# Designing a minibinder against an RNA 2',3'-cyclic phosphodiesterase

A phenylalanine on a beta strand lies amid the site studied here, on the RNA 2',3'-cyclic phosphodiesterase from Marinobacter. Nearby are a helix bearing prolines and valines, and several charged side chains.

Target sequence: MPRLFFGLELPEECKGILLDLACGIPGARWQSRDQLHLTLLFLGQVEPERVPSVVTGMDGLPLEAFSLRLRGTGCFGDPEKPRNLWAGVAPEAPVAALHQEVDRRMQGCGFAPETRDFRPHVTLARFGRRKAGSVAAFLDRNQALSTPSFIISSVSLFASTPGKEGSRYEVFARFPLTRSQES

Starting binder, 73 residues: MRRIMEVYLLKFEVNGEPFDIFILREKEGDEVKYRALIFPPDGDKFVVPKIDEEQFKKLIKKAKSVTVTSLSQ

Backbone model:
């Protein structure tokens, strides 16, 4: 029952800023500090025998480390009945490049290609179908969200398991990006 | 810079139930480190401990089966 996904870890300072955004929105299930992350690619349930190839398929990522910050807020779904509430990122292009490379490598391991548009985001809260309240006021209040910049220097492989208070995540492996070489 | 050199799949049985451990053997400079991912039989909880070389060797010896895959570079 191992569920795996690739993602980016966030610095503790940025997590603190995001946690301070939580407020009383009907139906909101706010992410905890340990749940905050940016998903690059879900693999879902992975047979144990395939896990080694998932790891080896990530050897030698050709993309350089880059600076990122969290910026802006949004939601998926109707703001009056949202599915989730998220923080955006800037710049998006290097994150999208990572997603595309990870997806390509996982196709080489026999995973189906991702067909949906990739929208980099950090989920702040999730909503149940019947209880979702409006996030319009939250979005208006927090449209200027901006965190300090931080360096993305690796891609993380997360393991997840369901729990009563949402999924639990742990980083199993980290795969370095290349550095800018001055030599 | 830390690099993964090998990944191990160790299979165990506990009370007739499958129990898998994945181990990463990582190199950072001249130092070798081991990180494990353990899925207990009850399936509700997993842990990602650091382990030392003695613990690694004991797990290898006790496993019902061991699969090792090396990373090329």
């Amino acid at each position: 029952m191992p569920r795996l996904f690739f993602g980016l870890e966030l610095p503790e300072e940025c997590k603190g800023i995001l946690l301070d955004l939580a407020c009383g929105i009907p139906g909101a299930r706010w992410q905890s500090r340990d749940q905050l992350h940016l998903t690059l690619l879900f693999l879902g349930q992975v047979e144990p025998e395939r896990v080694p190839s998932v790891v080896t398929g990530m050897d030698g990522l050709p993309l350089e480390a880059f600076s990122l910050r969290l910026r802006g807020t949004g939601c998926f779904g109707d703001p009056e009945k949202p599915r989730n509430l998220w923080a955006g990122v800037a710049p998006e292009a290097p994150v999208a490049a990572l997603h595309q490379e990870v997806d390509r490598r996982m196709q080489g391991c026999g995973f189906a290609p991702e067909t949906r548009d990739f929208r980099p985001h950090v989920t702040l809260a999730r909503f149940g179908r019947r209880k979702a309240g409006s996030v319009a006021a939250f979005l208006d209040r927090n449209q200027a969200l901006s965190t300090p910049s931080f360096i993305i220097s690796s891609v993380s492989l997360f393991a997840s398991t369901p729990g009563k208070e949402g999924s639990r995540y742990e980083v199993f492996a980290r795969f370095p990006l290349t550095r800018s070489q001055e030599s | 810079m830390r690099r993964i050199m090998e990944v191990y799949l160790l299979k165990f049985e506990v009370n007739g139930e499958p129990f898998d451990i994945f181990i990463l053997r990582e190199k950072e400079g001249d130092e070798v480190k081991y990180r494990a991912l353990i899925f207990p039989p009850d399936g509700d909880k997993f842990v990602v401990p650091k382990i030392d070389e003695e613990q690694f060797k004991k797990l290898i010896k006790k496993a019902k089966s061991v699969t090792v895959t090396s990373l090329s570079q």

All structures and outcomes here are computed predictions, with no affinity experiments behind them. Each round makes one mutation in the incumbent, the best binder so far, and compares the two.

## The fourth strand and the chain ends

Round 1. Binder V47, on the fourth strand, has no steady contact with the target. What does the extra carbon of V47I do?

Prediction: The mutant is about level with the incumbent, which stays. I47 finds no steady partner either.

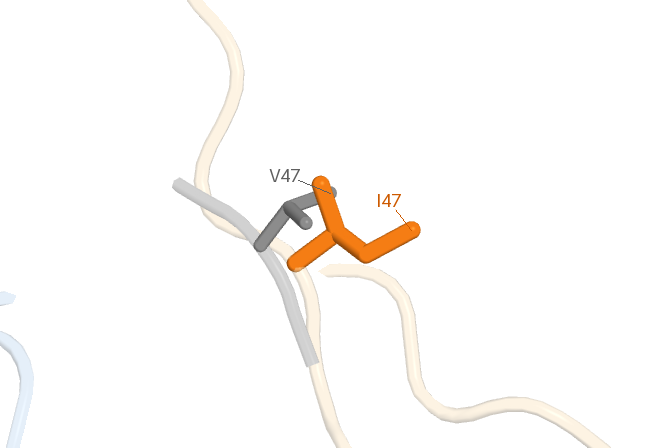
V47I, with no target residue near enough to draw; close-ups show the old side chain in gray, the new in orange and target residues in blue. Each close-up shows one of several predicted models, with close polar atoms joined by dashes; some don't hold up in repeat predictions, and the text doesn't count them.

Round 2. The binder's last residue, Q73, only grazes target D59. Does Q73N, a shorter amide, matter?

Prediction: The score hardly moves, and Q73 remains. Asparagine brushes D59 just as lightly.

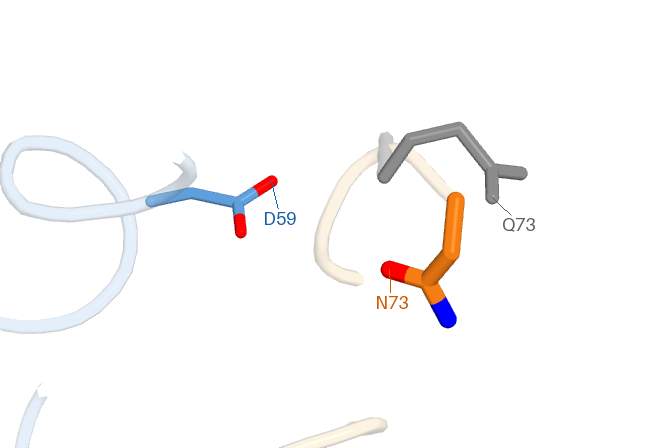
Q73N beside target D59.

Round 3. Binder R2, in the opening loop, sits near target R174, another positive charge. How does R2A fare?

Prediction: It outperforms the incumbent in silico and is carried forward. A2 has no steady contact, but binder M1 gains packing against target S154 and R174, and binder R35 hydrogen-bonds to the backbone of target F172. Relief of charge repulsion probably lets this end settle.

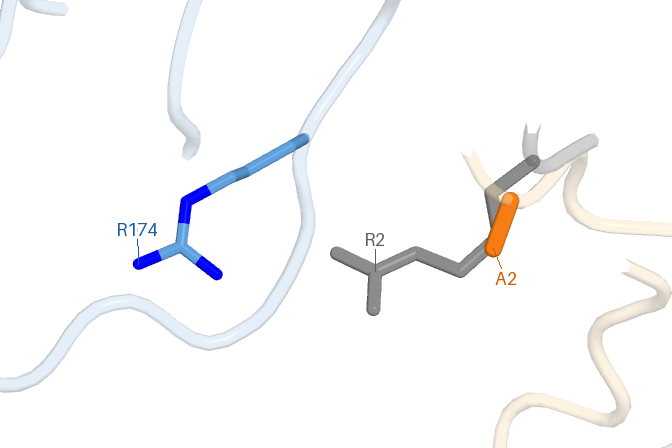
R2A beside target R174.

## The loop before the fourth strand

Round 4. Binder K45 makes no lasting contact from its loop. What follows from K45S, which installs a small hydroxyl side chain?

Prediction: The mutant is superior by the score and becomes the incumbent. S45 forms a backbone hydrogen bond with target T161, while binder D44 trades its own for packing there. Binder V47 gains a backbone bond with target E170, and R35 switches its bond to the backbone of target V171. Serine may let the loop and strand fit more closely against the target.

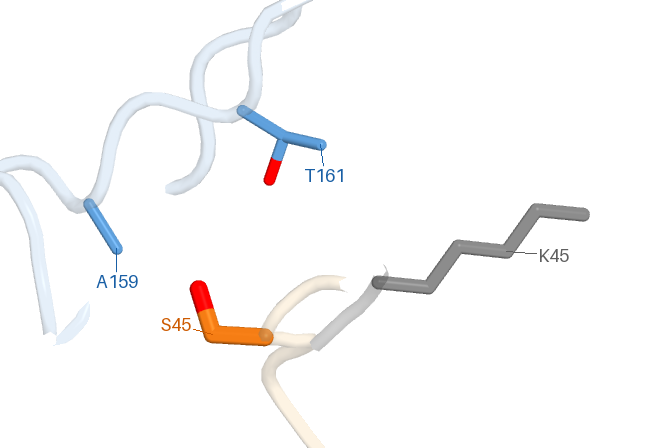
K45S with target A159 and T161, the old binder overlaid on the new pose.

## Facing the target helix

Round 5. Binder L9, on the first strand, now only skims target P48, E49 and P52. How does the larger, aromatic L9Y compare?

Prediction: L9Y outperforms in silico and is kept. Tyrosine packs against P48 and E49, plausibly because its ring spans a gap that leucine leaves. Binder F22 gains contact with target P52 and Q73 a backbone bond with target D59, although the salt bridge from binder K11 to E49 is lost.

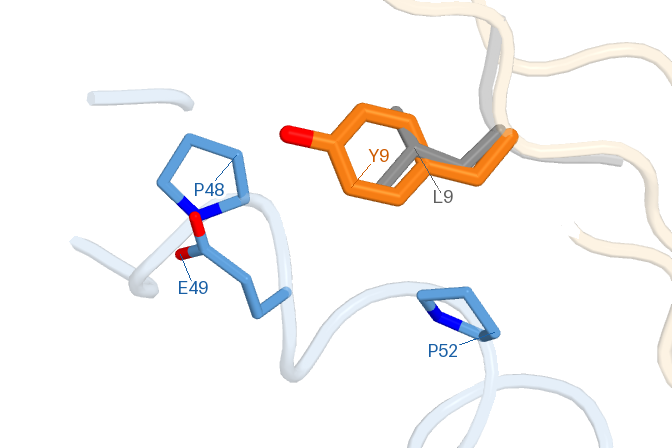
L9Y with target P48, E49 and P52.

Round 6. From the second strand, binder F22 rests on target P48, V51, P52 and F172. What happens when F22I removes the ring?

Prediction: The two are roughly tied, so F22 stays. Isoleucine keeps those partners except P48, which binder F39 picks up. A branched hydrophobic side chain appears sufficient here.

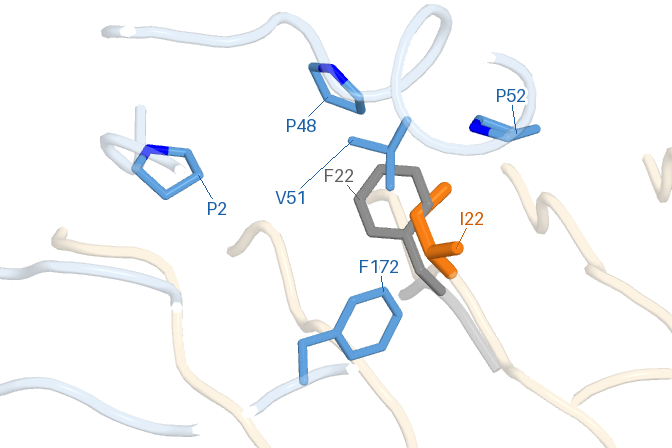
F22I with target P2, P48, V51, P52 and F172.

## The first strand and the binder's helix

Round 7. Binder I4, on the first strand, nestles against target V55 and F175. What does I4P bring?

Prediction: It underperforms by a wide margin in silico and is dropped. Proline has no steady target contact. Binder M5 moves onto F175, and binder M1 loses target S154, R174 and P176. Lost hydrophobic packing could explain this, as could proline's poor fit in strands.

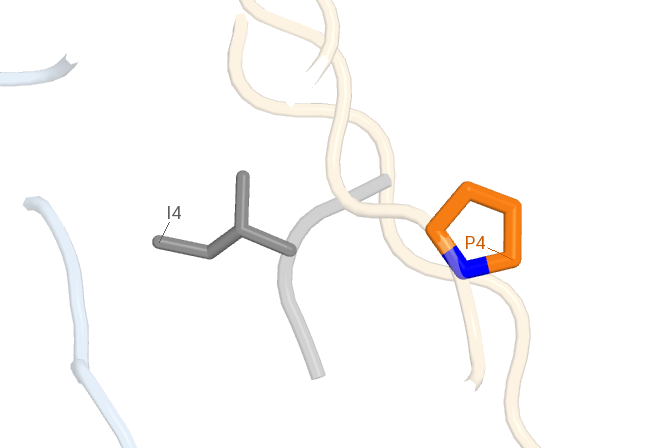
I4P, the old binder overlaid on the new pose, with no target residue near enough to draw.

Round 8. K62, in the binder's helix, has no steady target partner. Does removing its charge with K62N register?

Prediction: There is little difference by the score, and K62 is retained. N62 likewise stays off the interface.

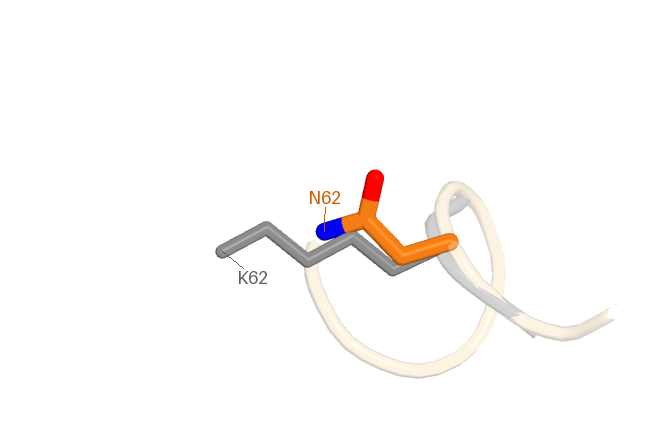
K62N, with no target residue near enough to draw.

## The tail near target D59

Round 9. Binder Q73 now packs against target D59 and shares a backbone hydrogen bond with it. What comes of an aromatic ring here, in Q73Y?

Prediction: The mutant is far inferior by the score and is discarded. Y73 leaves D59 for target P176, while binder M1 loses its contacts with P176, S154 and R174. Tyrosine may compete with the binder's other end for that surface.

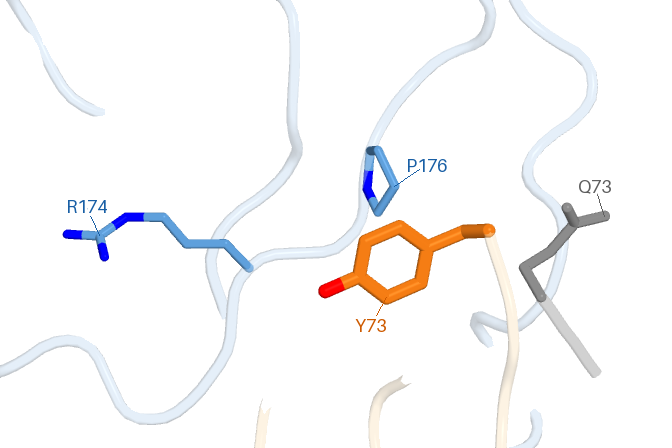
Q73Y with target R174 and P176, the old binder overlaid on the new pose.

Round 10. Binder L71 lies against target T56 and D59. How does L71K, a positive charge beside that aspartate, perform?

Prediction: It underperforms in silico, so leucine stays. K71 forms a salt bridge with D59 but gives up T56, and binder S72 and Q73 lose their hydrogen bonds to D59. The ion pair apparently cannot repay those losses.

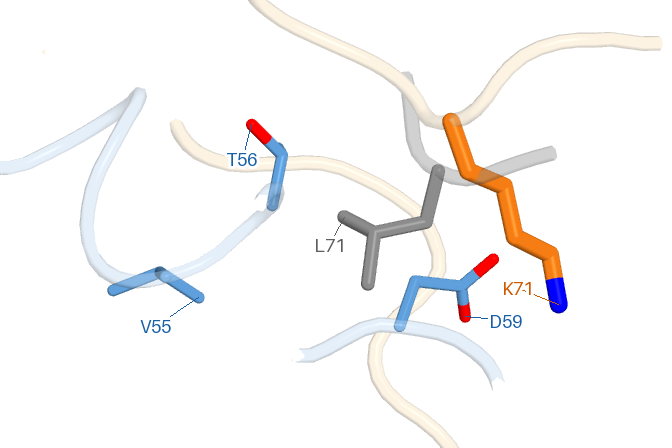
L71K with target V55, T56 and D59.

## The third strand and target F172

Round 11. Binder R35 packs against target F172 and hydrogen-bonds to the backbone of target V171, while lying near the positive target R174. What is the effect of the uncharged R35M?

Prediction: R35M is far inferior by the score and is set aside. No reliable bound arrangement emerges, so there are no new contacts to interpret. Methionine cannot donate arginine's side-chain hydrogen bond, which may matter more than the repulsion.

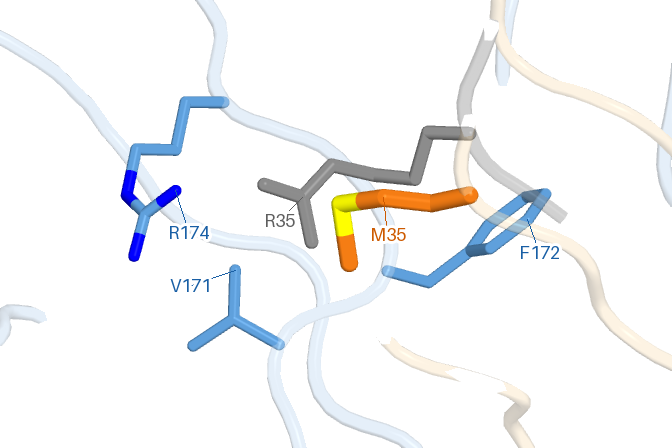
R35M with target V171, F172 and R174.

Round 12. Binder L37 also leans on target F172. Where does L37H, with its polar ring, leave the design?

Prediction: The incumbent remains, as the mutant underperforms in silico. H37 still packs against F172 and adds a hydrogen bond to its backbone, but binder F22 loses target P52 and binder L24 loses target V55. Histidine seems to unsettle the surrounding hydrophobic packing.

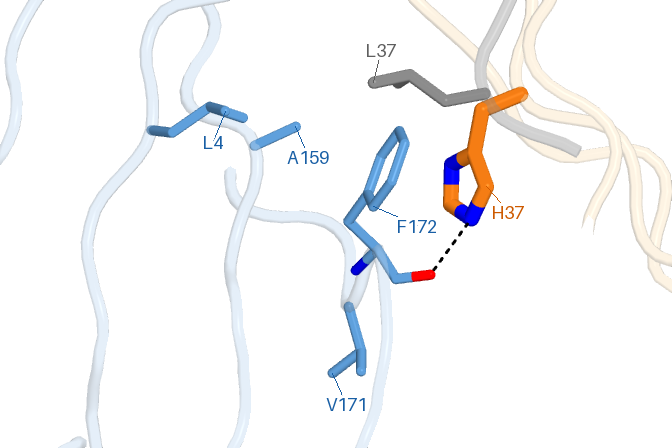
L37H with target L4, A159, V171 and F172.

## Along target P52, V55 and T56

Round 13. Binder I4 still contacts target V55 and F175. How does I4A, which leaves the backbone able to hydrogen-bond normally, compare?

Prediction: It underperforms heavily in silico, and I4 stays. Alanine makes no steady contact, binder M5 again takes F175, and binder M1 again loses its partners. Since proline and alanine behave alike, the missing hydrophobic bulk is the likelier shared cause.

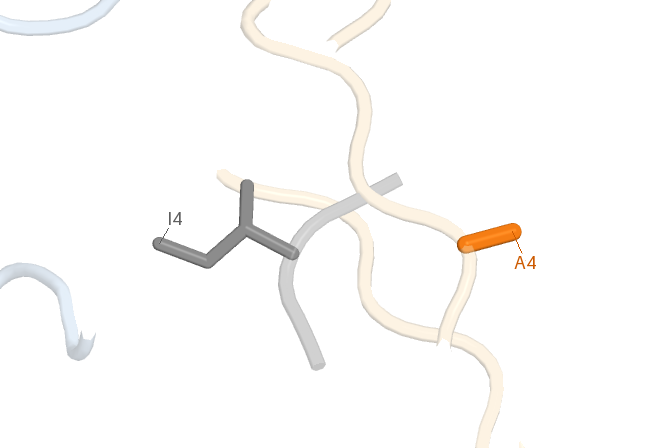
I4A, the old binder overlaid on the new pose, with no target residue near enough to draw.

Round 14. Binder F22 still spans target P48, V51, P52 and F172. What about F22L?

Prediction: The score is much the same, and the incumbent stands. Like isoleucine, leucine loses only P48 from that set, suggesting that the ring itself is optional.

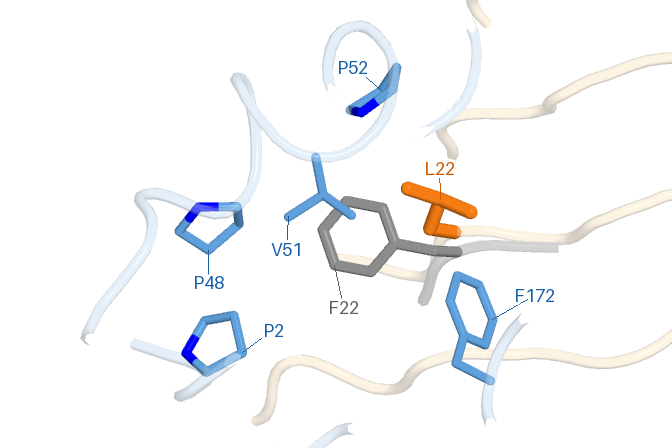
F22L with target P2, P48, V51, P52 and F172.

Round 15. Binder T69, on the fifth strand, touches target T56. What does the more hydrophobic T69I change?

Prediction: It is on a par with the incumbent and is not adopted. I69 keeps T56 and reaches target P52, and binder K11 regains its salt bridge with target E49. Binder Q73 loses its backbone bond with target D59, perhaps offsetting those gains.

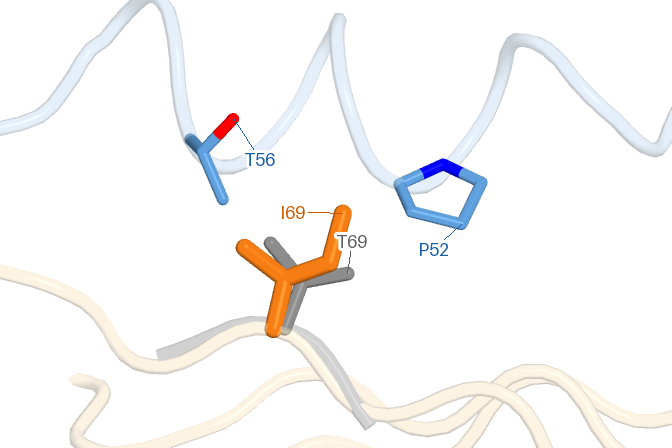
T69I with target P52 and T56.

## What this target wants

The best design combines R2A, K45S and L9Y. It far outperforms the start in silico, and its interface is predicted with confidence.

Final binder: MARIMEVYYLKFEVNGEPFDIFILREKEGDEVKYRALIFPPDGDSFVVPKIDEEQFKKLIKKAKSVTVTSLSQ

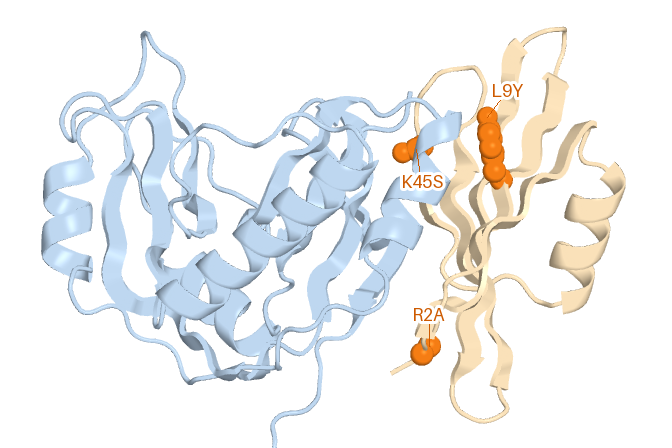
The final complex, with the target pale blue, the binder pale orange and side chains that differ from the start as orange spheres.

The predictions favor a hydrophobic binder sheet covering the target's helix and F172. They call for isoleucine's bulk at binder position 4, against target V55 and F175, and tyrosine at 9, against target P48 and E49. Leucine suits 37, on target F172, and 71, on target T56 and D59. Position 22 accepts phenylalanine, isoleucine or leucine.

Among polar contacts, they favor arginine at binder position 35, bonded to the target backbone, serine at 45 beside target T161, and a tail that hydrogen-bonds to target D59.

They disfavor arginine at binder position 2 near target R174, alanine or proline at 4, methionine at 35 and tyrosine at 73. They also caution against histidine at 37 or lysine at 71, where a new polar bond comes at the expense of existing contacts.